# Reading a nanobody interface against a Streptomyces anti-sigma factor antagonist

Our target is an anti-sigma factor antagonist from Streptomyces: MVAQVVAQEGGADVVALVGEIDYDSAQVFSDCLLDRLADAAGGEGGPRPCRVVLDLSAMGFMDSYGLSRVLAHERLLRASGGWLRLAAPHGQTRRLLETTGMEDVLPVHPDVPSALAGADRPGPAESL

Our starting binder is a nanobody: EVQLVESGGGLVQAGGSLRLSCVASGINIENRILAWYRQPPGNERDWVATIVIEFEFYADSVKGRFTVSRDNAKNTLYLQMNSLEPEDTATYYCWDYKTDIWGQGTLVTVSS

Predicted structure:
Amino acid sequence: MVAQVVAQEGGADVVALVGEIDYDSAQVFSDCLLDRLADAAGGEGGPRPCRVVLDLSAMGFMDSYGLSRVLAHERLLRASGGWLRLAAPHGQTRRLLETTGMEDVLPVHPDVPSALAGADRPGPAESL
Amino acid sequence: EVQLVESGGGLVQAGGSLRLSCVASGINIENRILAWYRQPPGNERDWVATIVIEFEFYADSVKGRFTVSRDNAKNTLYLQMNSLEPEDTATYYCWDYKTDIWGQGTLVTVSS
């Protein structure tokens, strides 16, 4: 599994996830997101909100542990005053998000431009 | 063989409470994605609640009234339903994402 910042657009990082996220690989994802949080907190201009689009177009598989790590980091970014948005889920990952009700909880978008542009639906759990 | 068996449904007056159980066999429910769905008479199956390891999520229509939980020692998923309304009348199903197995359902009827 690979997690890499591939673009920075309008104050947000686009992080591409490639391969599979599960118990053994989720640390790669977590390390990438924690690095983004640290960069946002310690930048030379002072702390700023951490904003991330996860590009899932190359994600082949996500299990329960992978989803729990995505949810945990969404809460951390939201607590920073930022956000975490998902873009371009497909195949098994799309089915996971649809059938578990996560599309009502996480900001899921059909592509990266849509995720960058806006704010169609924040998760209904932002007050929890 | 994987089985999910719901129980605890019945007739209850509006404002009442029920606790549904879903006993699993053939799988260990620890560290899984499990959900409750409901199917009102003559309607489609609607999502109610999902548990993802330590996270719990709810449909807007049940937030604050319903609680999903699991007891790993009993291999059992629960749905505590409080402040029941006639609109909660449905057959309730538990579901395991990984195996795509559903229970046979338990009927909840809420009378006004």
């Amino acid at each position: 599994m690979v997690a890499q910042v591939v673009a920075q657009e309008g104050g947000a990082d686009v992080v591409a996830l490639v391969g599979e996220i599960d118990y053994d690989s989720a640390q790669v994802f977590s390390d990438c997101l924690l690095d983004r949080l640290a960069d946002a907190a310690g930048g030379e201009g002072g702390p700023r909100p951490c904003r991330v689009v996860l590009d899932l177009s190359a994600m082949g598989f996500m299990d329960s542990y992978g989803l729990s790590r995505v949810l945990a980091h969404e809460r951390l970014l939201r607590a920073s005053g930022g956000w975490l948005r998902l873009a371009a889920p497909h195949g098994q990952t799309r089915r996971l998000l649809e059938t578990t009700g996560m599309e009502d909880v996480l900001p899921v978008h059909p592509d990266v431009p849509s995720a960058l542009a806006g704010a169609d639906r924040p998760g209904p759990a932002e007050s929890l | 063989e994987v089985q999910l068996v719901e129980s605890g449904g019945g007739l209850v007056q509006a404002g009442g409470s029920l606790r549904l159980s879903c006993v699993a066999s053939g799988i260990n429910i620890e560290n899984r994605i499990l959900a409750w769905y409901r199917q009102p008479p003559g309607n489609e199956r609607d999502w109610v609640a999902t548990i993802v390891i330590e996270f719990e999520f709810y449909a807007d229509s049940v937030k604050g009234r319903f609680t999903v939980s699991r007891d790993n020692a009993k291999n059992t998923l629960y749905l505590q339903m409080n402040s029941l309304e006639p609109e909660d009348t449905a057959t309730y199903y538990c579901w395991d994402y990984k195996t795509d197995i559903w229970g046979q359902g338990t009927l909840v009827t809420v009378s006004s």

Every structure and every statement about binding here comes from computation, with nothing measured. Residues are numbered sequentially along each chain, without an antibody numbering scheme.

Let's look at the site. One helical stretch of the target runs from S64 to R75, and another from Q92 to T100, with M102 and V105 just beyond. The binder's CDR2 lies along the first, while its CDR3 and framework meet the second. Salt bridges join binder E54 to target R69 and binder D100 to target R95.

We compare each mutant with the incumbent, the best design so far. Mutations always refer to the binder.

## 1. N31Q + F55S

With N31Q + F55S, predicted affinity is higher than at the start. In CDR1, Q31 keeps the backbone hydrogen bond to target S64 and also reaches Y65. In CDR2, F55 covered target S68, L71, A72 and R75, whereas serine only grazes R75. Binder E54 loses its salt bridge, and framework W47 gains target D104. With gains and losses mixed, neither mutation can claim the credit. This is our new incumbent.

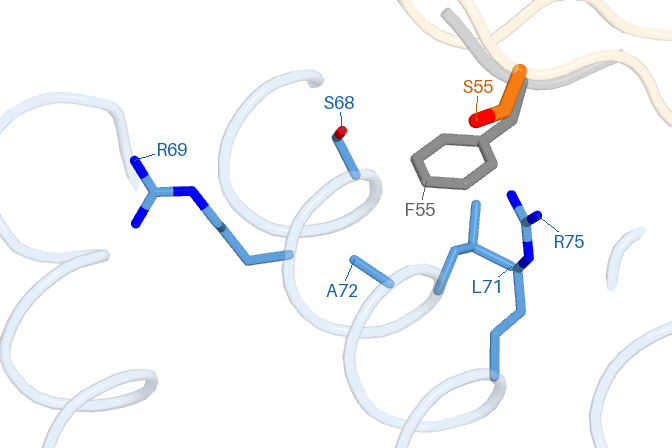
F55S beside target S68, R69, L71, A72 and R75, with the old side chain gray, the new one orange and target residues blue. These views use one predicted model apiece and draw its polar contacts as dashes; the description keeps to bonds found in a majority of the models.

## 2. R32L + Y97N

R32L + Y97N is expected to hurt badly. The mutant has no reliable placement, so we can only ask what was removed. Binder R32 merely brushed target S64, but Y97, in CDR3, hydrogen-bonded to Q92 and rested on L96 and T100. Losing that ring is the likelier cost. The incumbent stays.

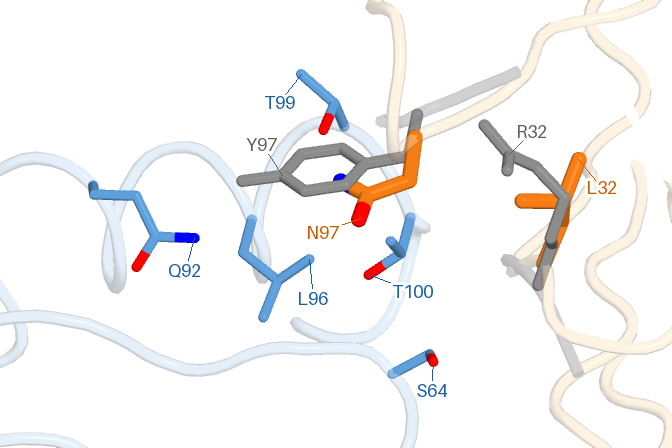
Y97N and R32L, with target S64, Q92, L96, T99 and T100.

## 3. I53V + W95L

The I53V + W95L mutant is expected to be a much weaker binder, and we drop it. Binder I53 lay against target S64, Y65 and S68, and binder W95 against target T99 and T100. Both replacements are smaller and may leave gaps, but without a trustworthy model of the complex we cannot tell which matters.

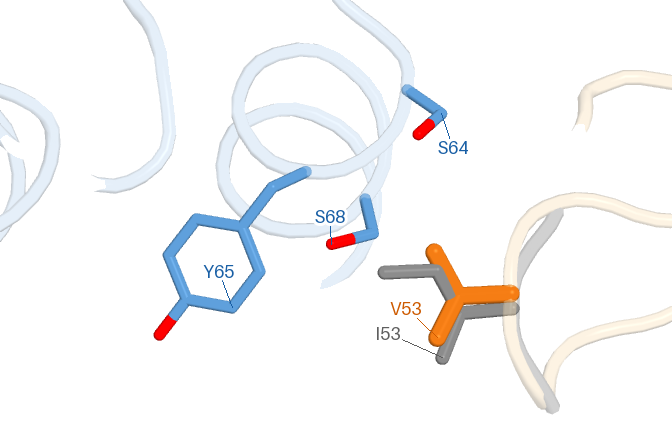
I53V, with target S64, Y65 and S68.

## 4. I53T + F57L

For I53T + F57L, predicted affinity is much lower, and the binding pose is uncertain. Threonine makes binder position 53 smaller and more polar, which may suit target Y65 poorly. Leucine replaces a CDR2 ring that touched target L71, M102 and V105. Either could be responsible, and neither is kept.

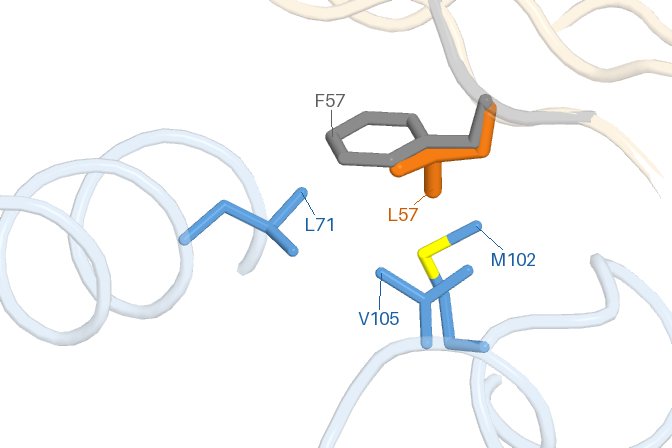
F57L laid onto the earlier design's pose, with target L71, M102 and V105.

## 5. Q31N + Y97H

Q31N + Y97H is expected to hurt, so the incumbent stands. Again the pose is unresolved. Going back to asparagine may forfeit Q31's contact with target Y65. Histidine keeps a ring at binder position 97, but a smaller, more polar one, probably a poorer partner for target L96.

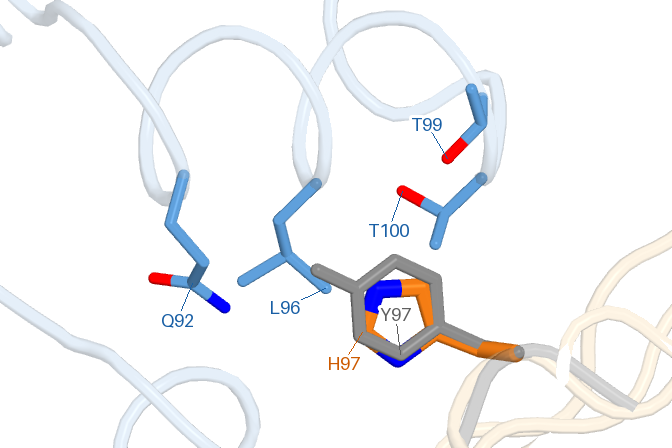
Y97H, with target Q92, L96, T99 and T100.

## 6. I53Y + K98D

With I53Y + K98D, predicted affinity is essentially unchanged. Tyrosine meets the same target residues as isoleucine, S64, Y65 and S68, while binder Q31 slips off Y65. Position 98 in CDR3 makes no consistent contact with either charge. We keep the incumbent.

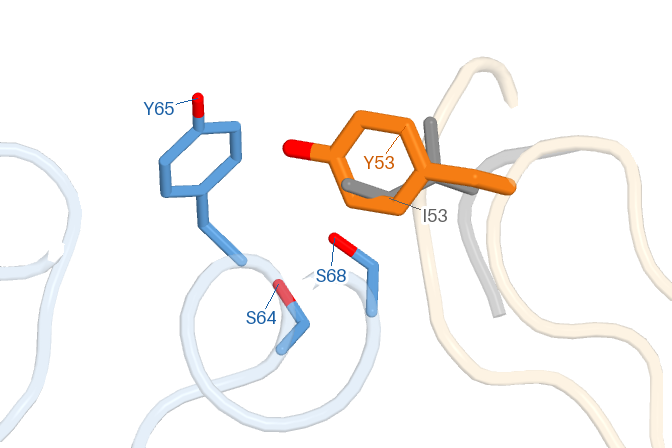
I53Y, with target S64, Y65 and S68.

## 7. S55F + F57T

S55F + F57T is expected to give a stronger binder. The restored F55 again covers target S68, L71, A72 and R75, and binder E54 regains its salt bridge with R69. T57 gives up target L71 but holds M102 and V105, while binder W95 loses target T100. Perhaps one ring over L71 is enough, and position 55 is the better place for it. We carry both mutations forward.

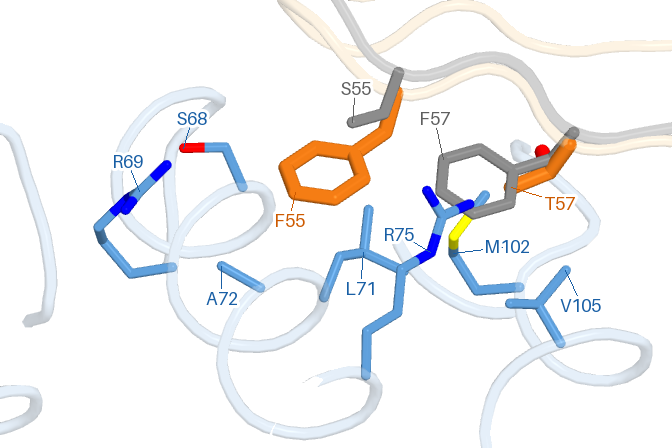
F57T and S55F, with target S68, R69, L71, A72, R75, M102 and V105.

## 8. I53F + T57F

Predicted affinity is lower for I53F + T57F. F53 touches the same target residues as isoleucine. F57 recovers target L71 and binder Y97 picks up target T100, but binder V52 loses L67. The added rings may crowd CDR2, though the contacts do not settle it. The incumbent remains.

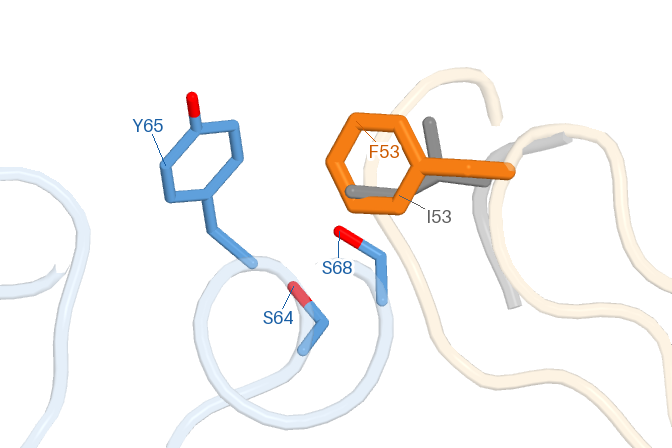
I53F, with target S64, Y65 and S68.

## 9. I53Y + Y97F

I53Y + Y97F is expected to help greatly, and becomes the incumbent. Y53 keeps target S64, Y65 and S68. F97 has no hydroxyl to bond with target Q92, and instead lies against Q92, R95 and L96. Binder I33 gains target L67 and L96. There are costs too: binder W47, V52 and T57 each lose ground, and binder D60 comes near the like-charged target D104.

Because I53Y made no evident difference alongside K98D, we might suspect that the nonpolar ring at 97 drives the gain. But the background differs, and neither mutation is tested alone.

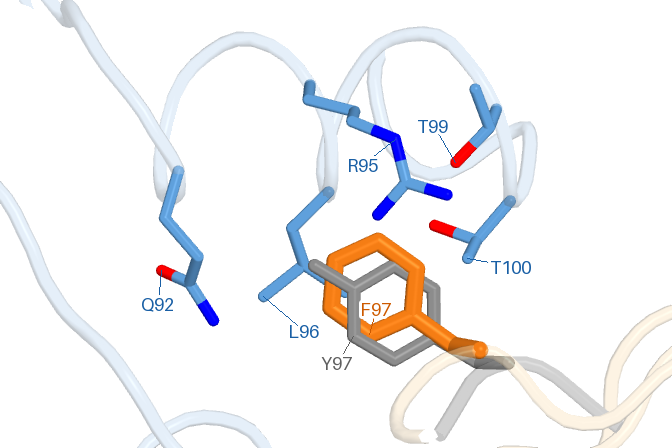
Y97F, with target Q92, R95, L96, T99 and T100.

## 10. V52I + Y53R

The V52I + Y53R mutant is expected to be a far weaker binder, and finds no dependable pose. Binder V52 sat against target S64 and L67, where an extra carbon may not fit. Arginine replaces the ring beside target Y65 with a flexible, charged chain. We keep neither.

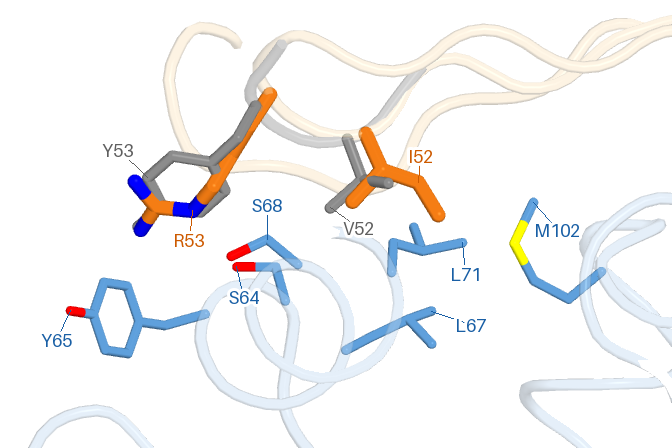
V52I and Y53R, with target S64, Y65, L67, S68, L71 and M102.

## 11. I33V + Y53R

I33V + Y53R leaves predicted affinity much lower, with the binder's placement in doubt. I33, in CDR1, spanned both helical stretches, touching target S64, L67, L96 and T100. Valine may be too short for that job, although the arginine clouds the comparison. The incumbent holds.

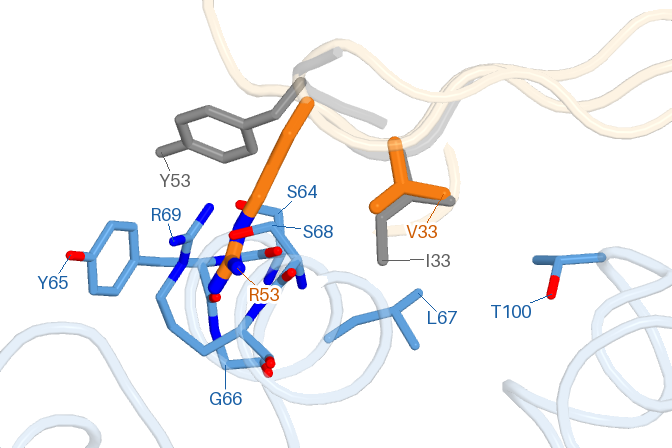
I33V and Y53R laid onto the earlier design's pose, with target S64, Y65, G66, L67, S68, R69 and T100.

## 12. Q31D + Y53R

Q31D + Y53R is expected to hurt, and is set aside. This time we have a pose to inspect. D31 preserves the backbone hydrogen bond to target S64. R53 touches target Y65 and S68 but lets go of S64, and binder I33 loses L67. That suggests a looser fit against this helix.

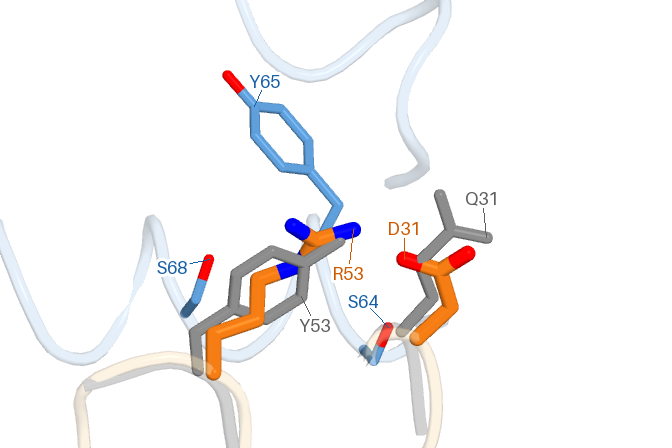
Y53R and Q31D, with target S64, Y65 and S68.

## 13. R32A + E56L

With R32A + E56L, we have an expected stronger binder and a new incumbent. Position 32 only skims target S64, before and after. Now look at position 56 in CDR2. Glutamate made no lasting contact, but leucine lies along the target's C-terminal E126, S127 and L128, with a hydrogen bond between its backbone and that of E126.

The neighbors join in: binder I51 touches target L128, E54 bonds to L128 backbone to backbone, and F55 reaches A125. Binder I33, meanwhile, loses target L67 and T100. Removing a negative charge near the acidic tail plausibly lets it settle on CDR2, though R32A may contribute.

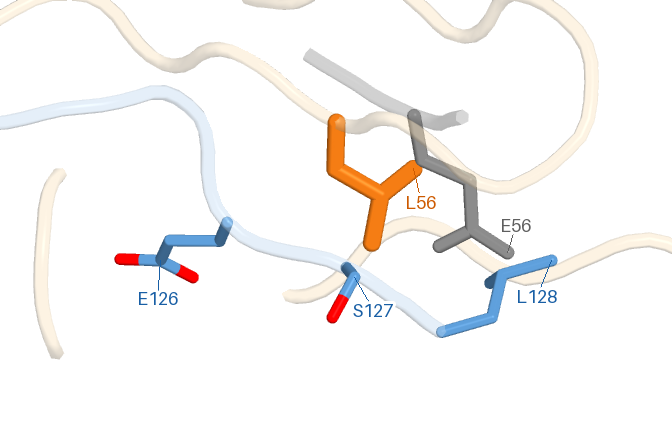
E56L, with target E126, S127 and L128.

## 14. E54T + D100E

E54T + D100E is expected to hurt severely, and we discard it. T54 keeps the backbone bond to target L128 but cannot form the salt bridge with R69. Binder E100 retains its bridge to target R95 and also leans on it. Binder V52 gains target S68, while I33 loses L96. The missing bridge is a natural suspect, but our first mutant lost it too and was still favored, so it may not be the whole explanation.

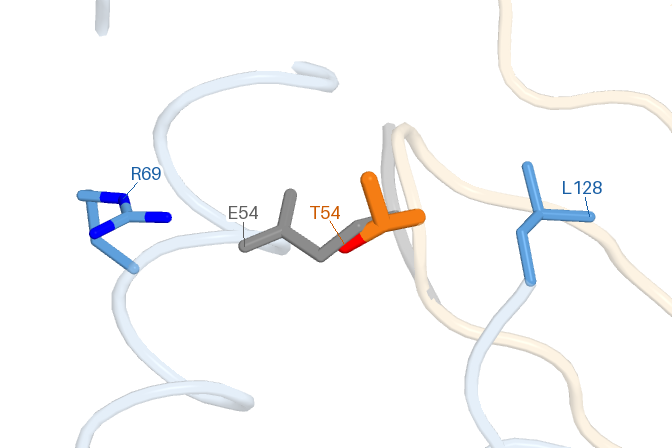
E54T, with target R69 and L128.

## 15. A32R + T57K

For A32R + T57K, predicted affinity is far lower, and no convincing pose emerges. Earlier incumbents carried R32 comfortably, so suspicion falls on the lysine. T57 nestled among target M102, V105 and A125, a nonpolar pocket where a long, charged side chain would probably sit badly. The incumbent stays.

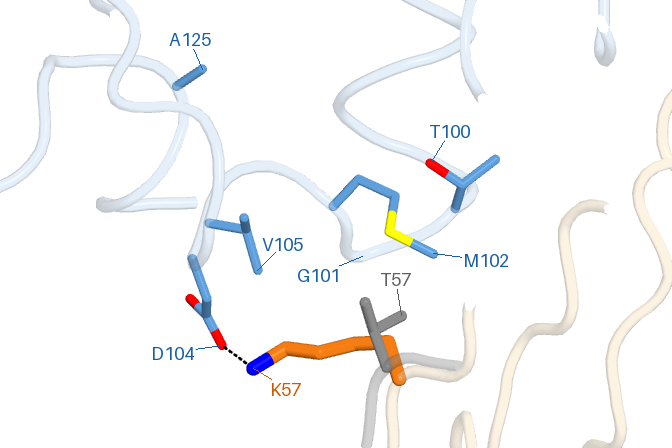
T57K, with target T100, G101, M102, D104, V105 and A125.

## 16. A32S + Y53R

A32S + Y53R is expected to make a weaker binder, so we pass on it. Serine, like alanine, hardly meets target S64. R53 hydrogen-bonds to S64 and touches target Y65 and S68. Every mutant carrying this arginine has fallen short, whatever its partner, which suggests that it is a poor substitute for the tyrosine ring.

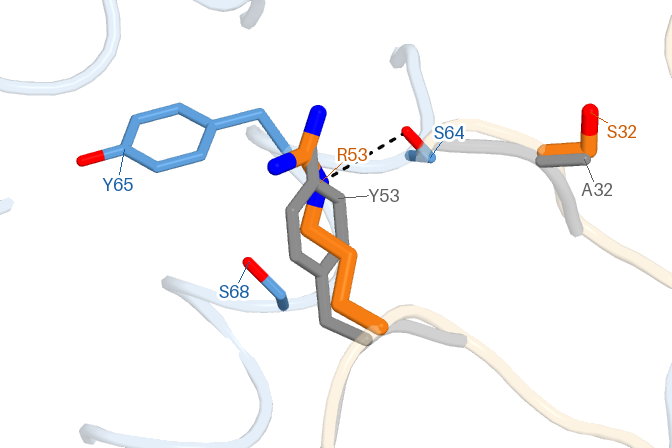
Y53R and A32S, with target S64, Y65 and S68.

## 17. Y53L + Y58W

With Y53L + Y58W, predicted affinity is lower. L53 still meets target S64, Y65 and S68. W58, in CDR2, touches target E126 as tyrosine did, and binder Q31 even gains a hydrogen bond to Y65. The contacts don't explain the decline. We keep the incumbent.

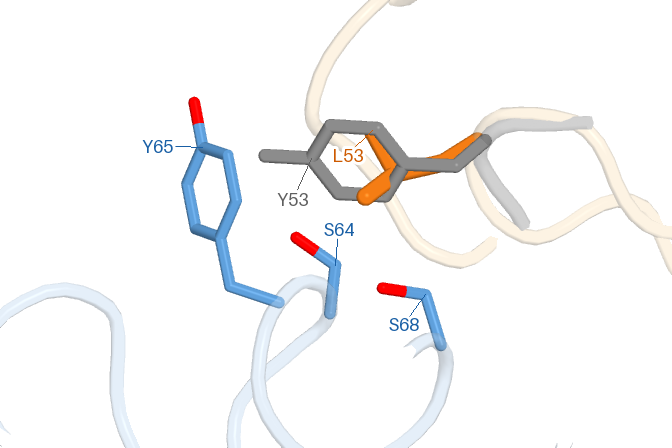
Y53L, with target S64, Y65 and S68.

## What this target wants

The best design overall is mutant 13, which differs from the start by N31Q + R32A + I53Y + E56L + F57T + Y97F. Its interface is modelled with confidence, and its predicted affinity is much higher than the starting design's.

Here is its sequence: EVQLVESGGGLVQAGGSLRLSCVASGINIEQAILAWYRQPPGNERDWVATIVYEFLTYADSVKGRFTVSRDNAKNTLYLQMNSLEPEDTATYYCWDFKTDIWGQGTLVTVSS

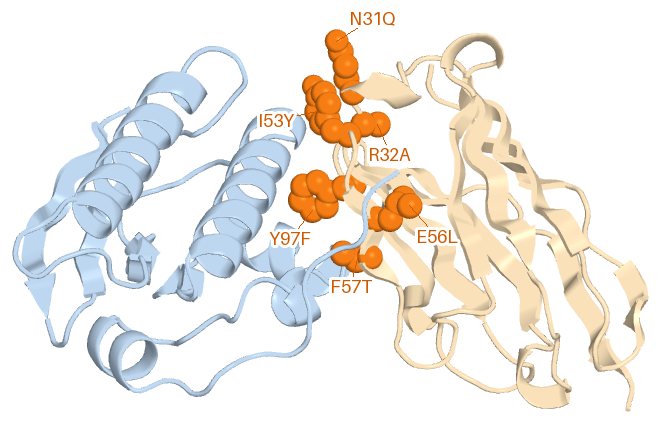
The whole final complex, target pale blue and binder pale orange, with side chains that differ from the start as orange spheres.

Since mutations came in pairs, our lessons about single positions are inferences. Along the target's S64 to R75 helix, the predictions favor binder Q31 at S64, compact nonpolar I33 and V52, tyrosine at 53 beside Y65, and phenylalanine at 55 over L71 and A72.

On the other helix, they favor phenylalanine at binder position 97 against target L96, and tryptophan at 95 against target T99. Binder Y37 and T50 hydrogen-bond to the backbone of target T99 and T100. Acidic residues at binder 54 and 100 pair with target R69 and R95.

Toward the target's tail, they favor leucine at binder position 56, with small, uncharged threonine at 57 beside target M102 and V105.

What should we avoid? The predictions argue against arginine at binder 53, lysine at 57 and smaller polar residues at 97, and they counsel caution about shrinking I33 or W95, enlarging V52, or removing the charge from E54.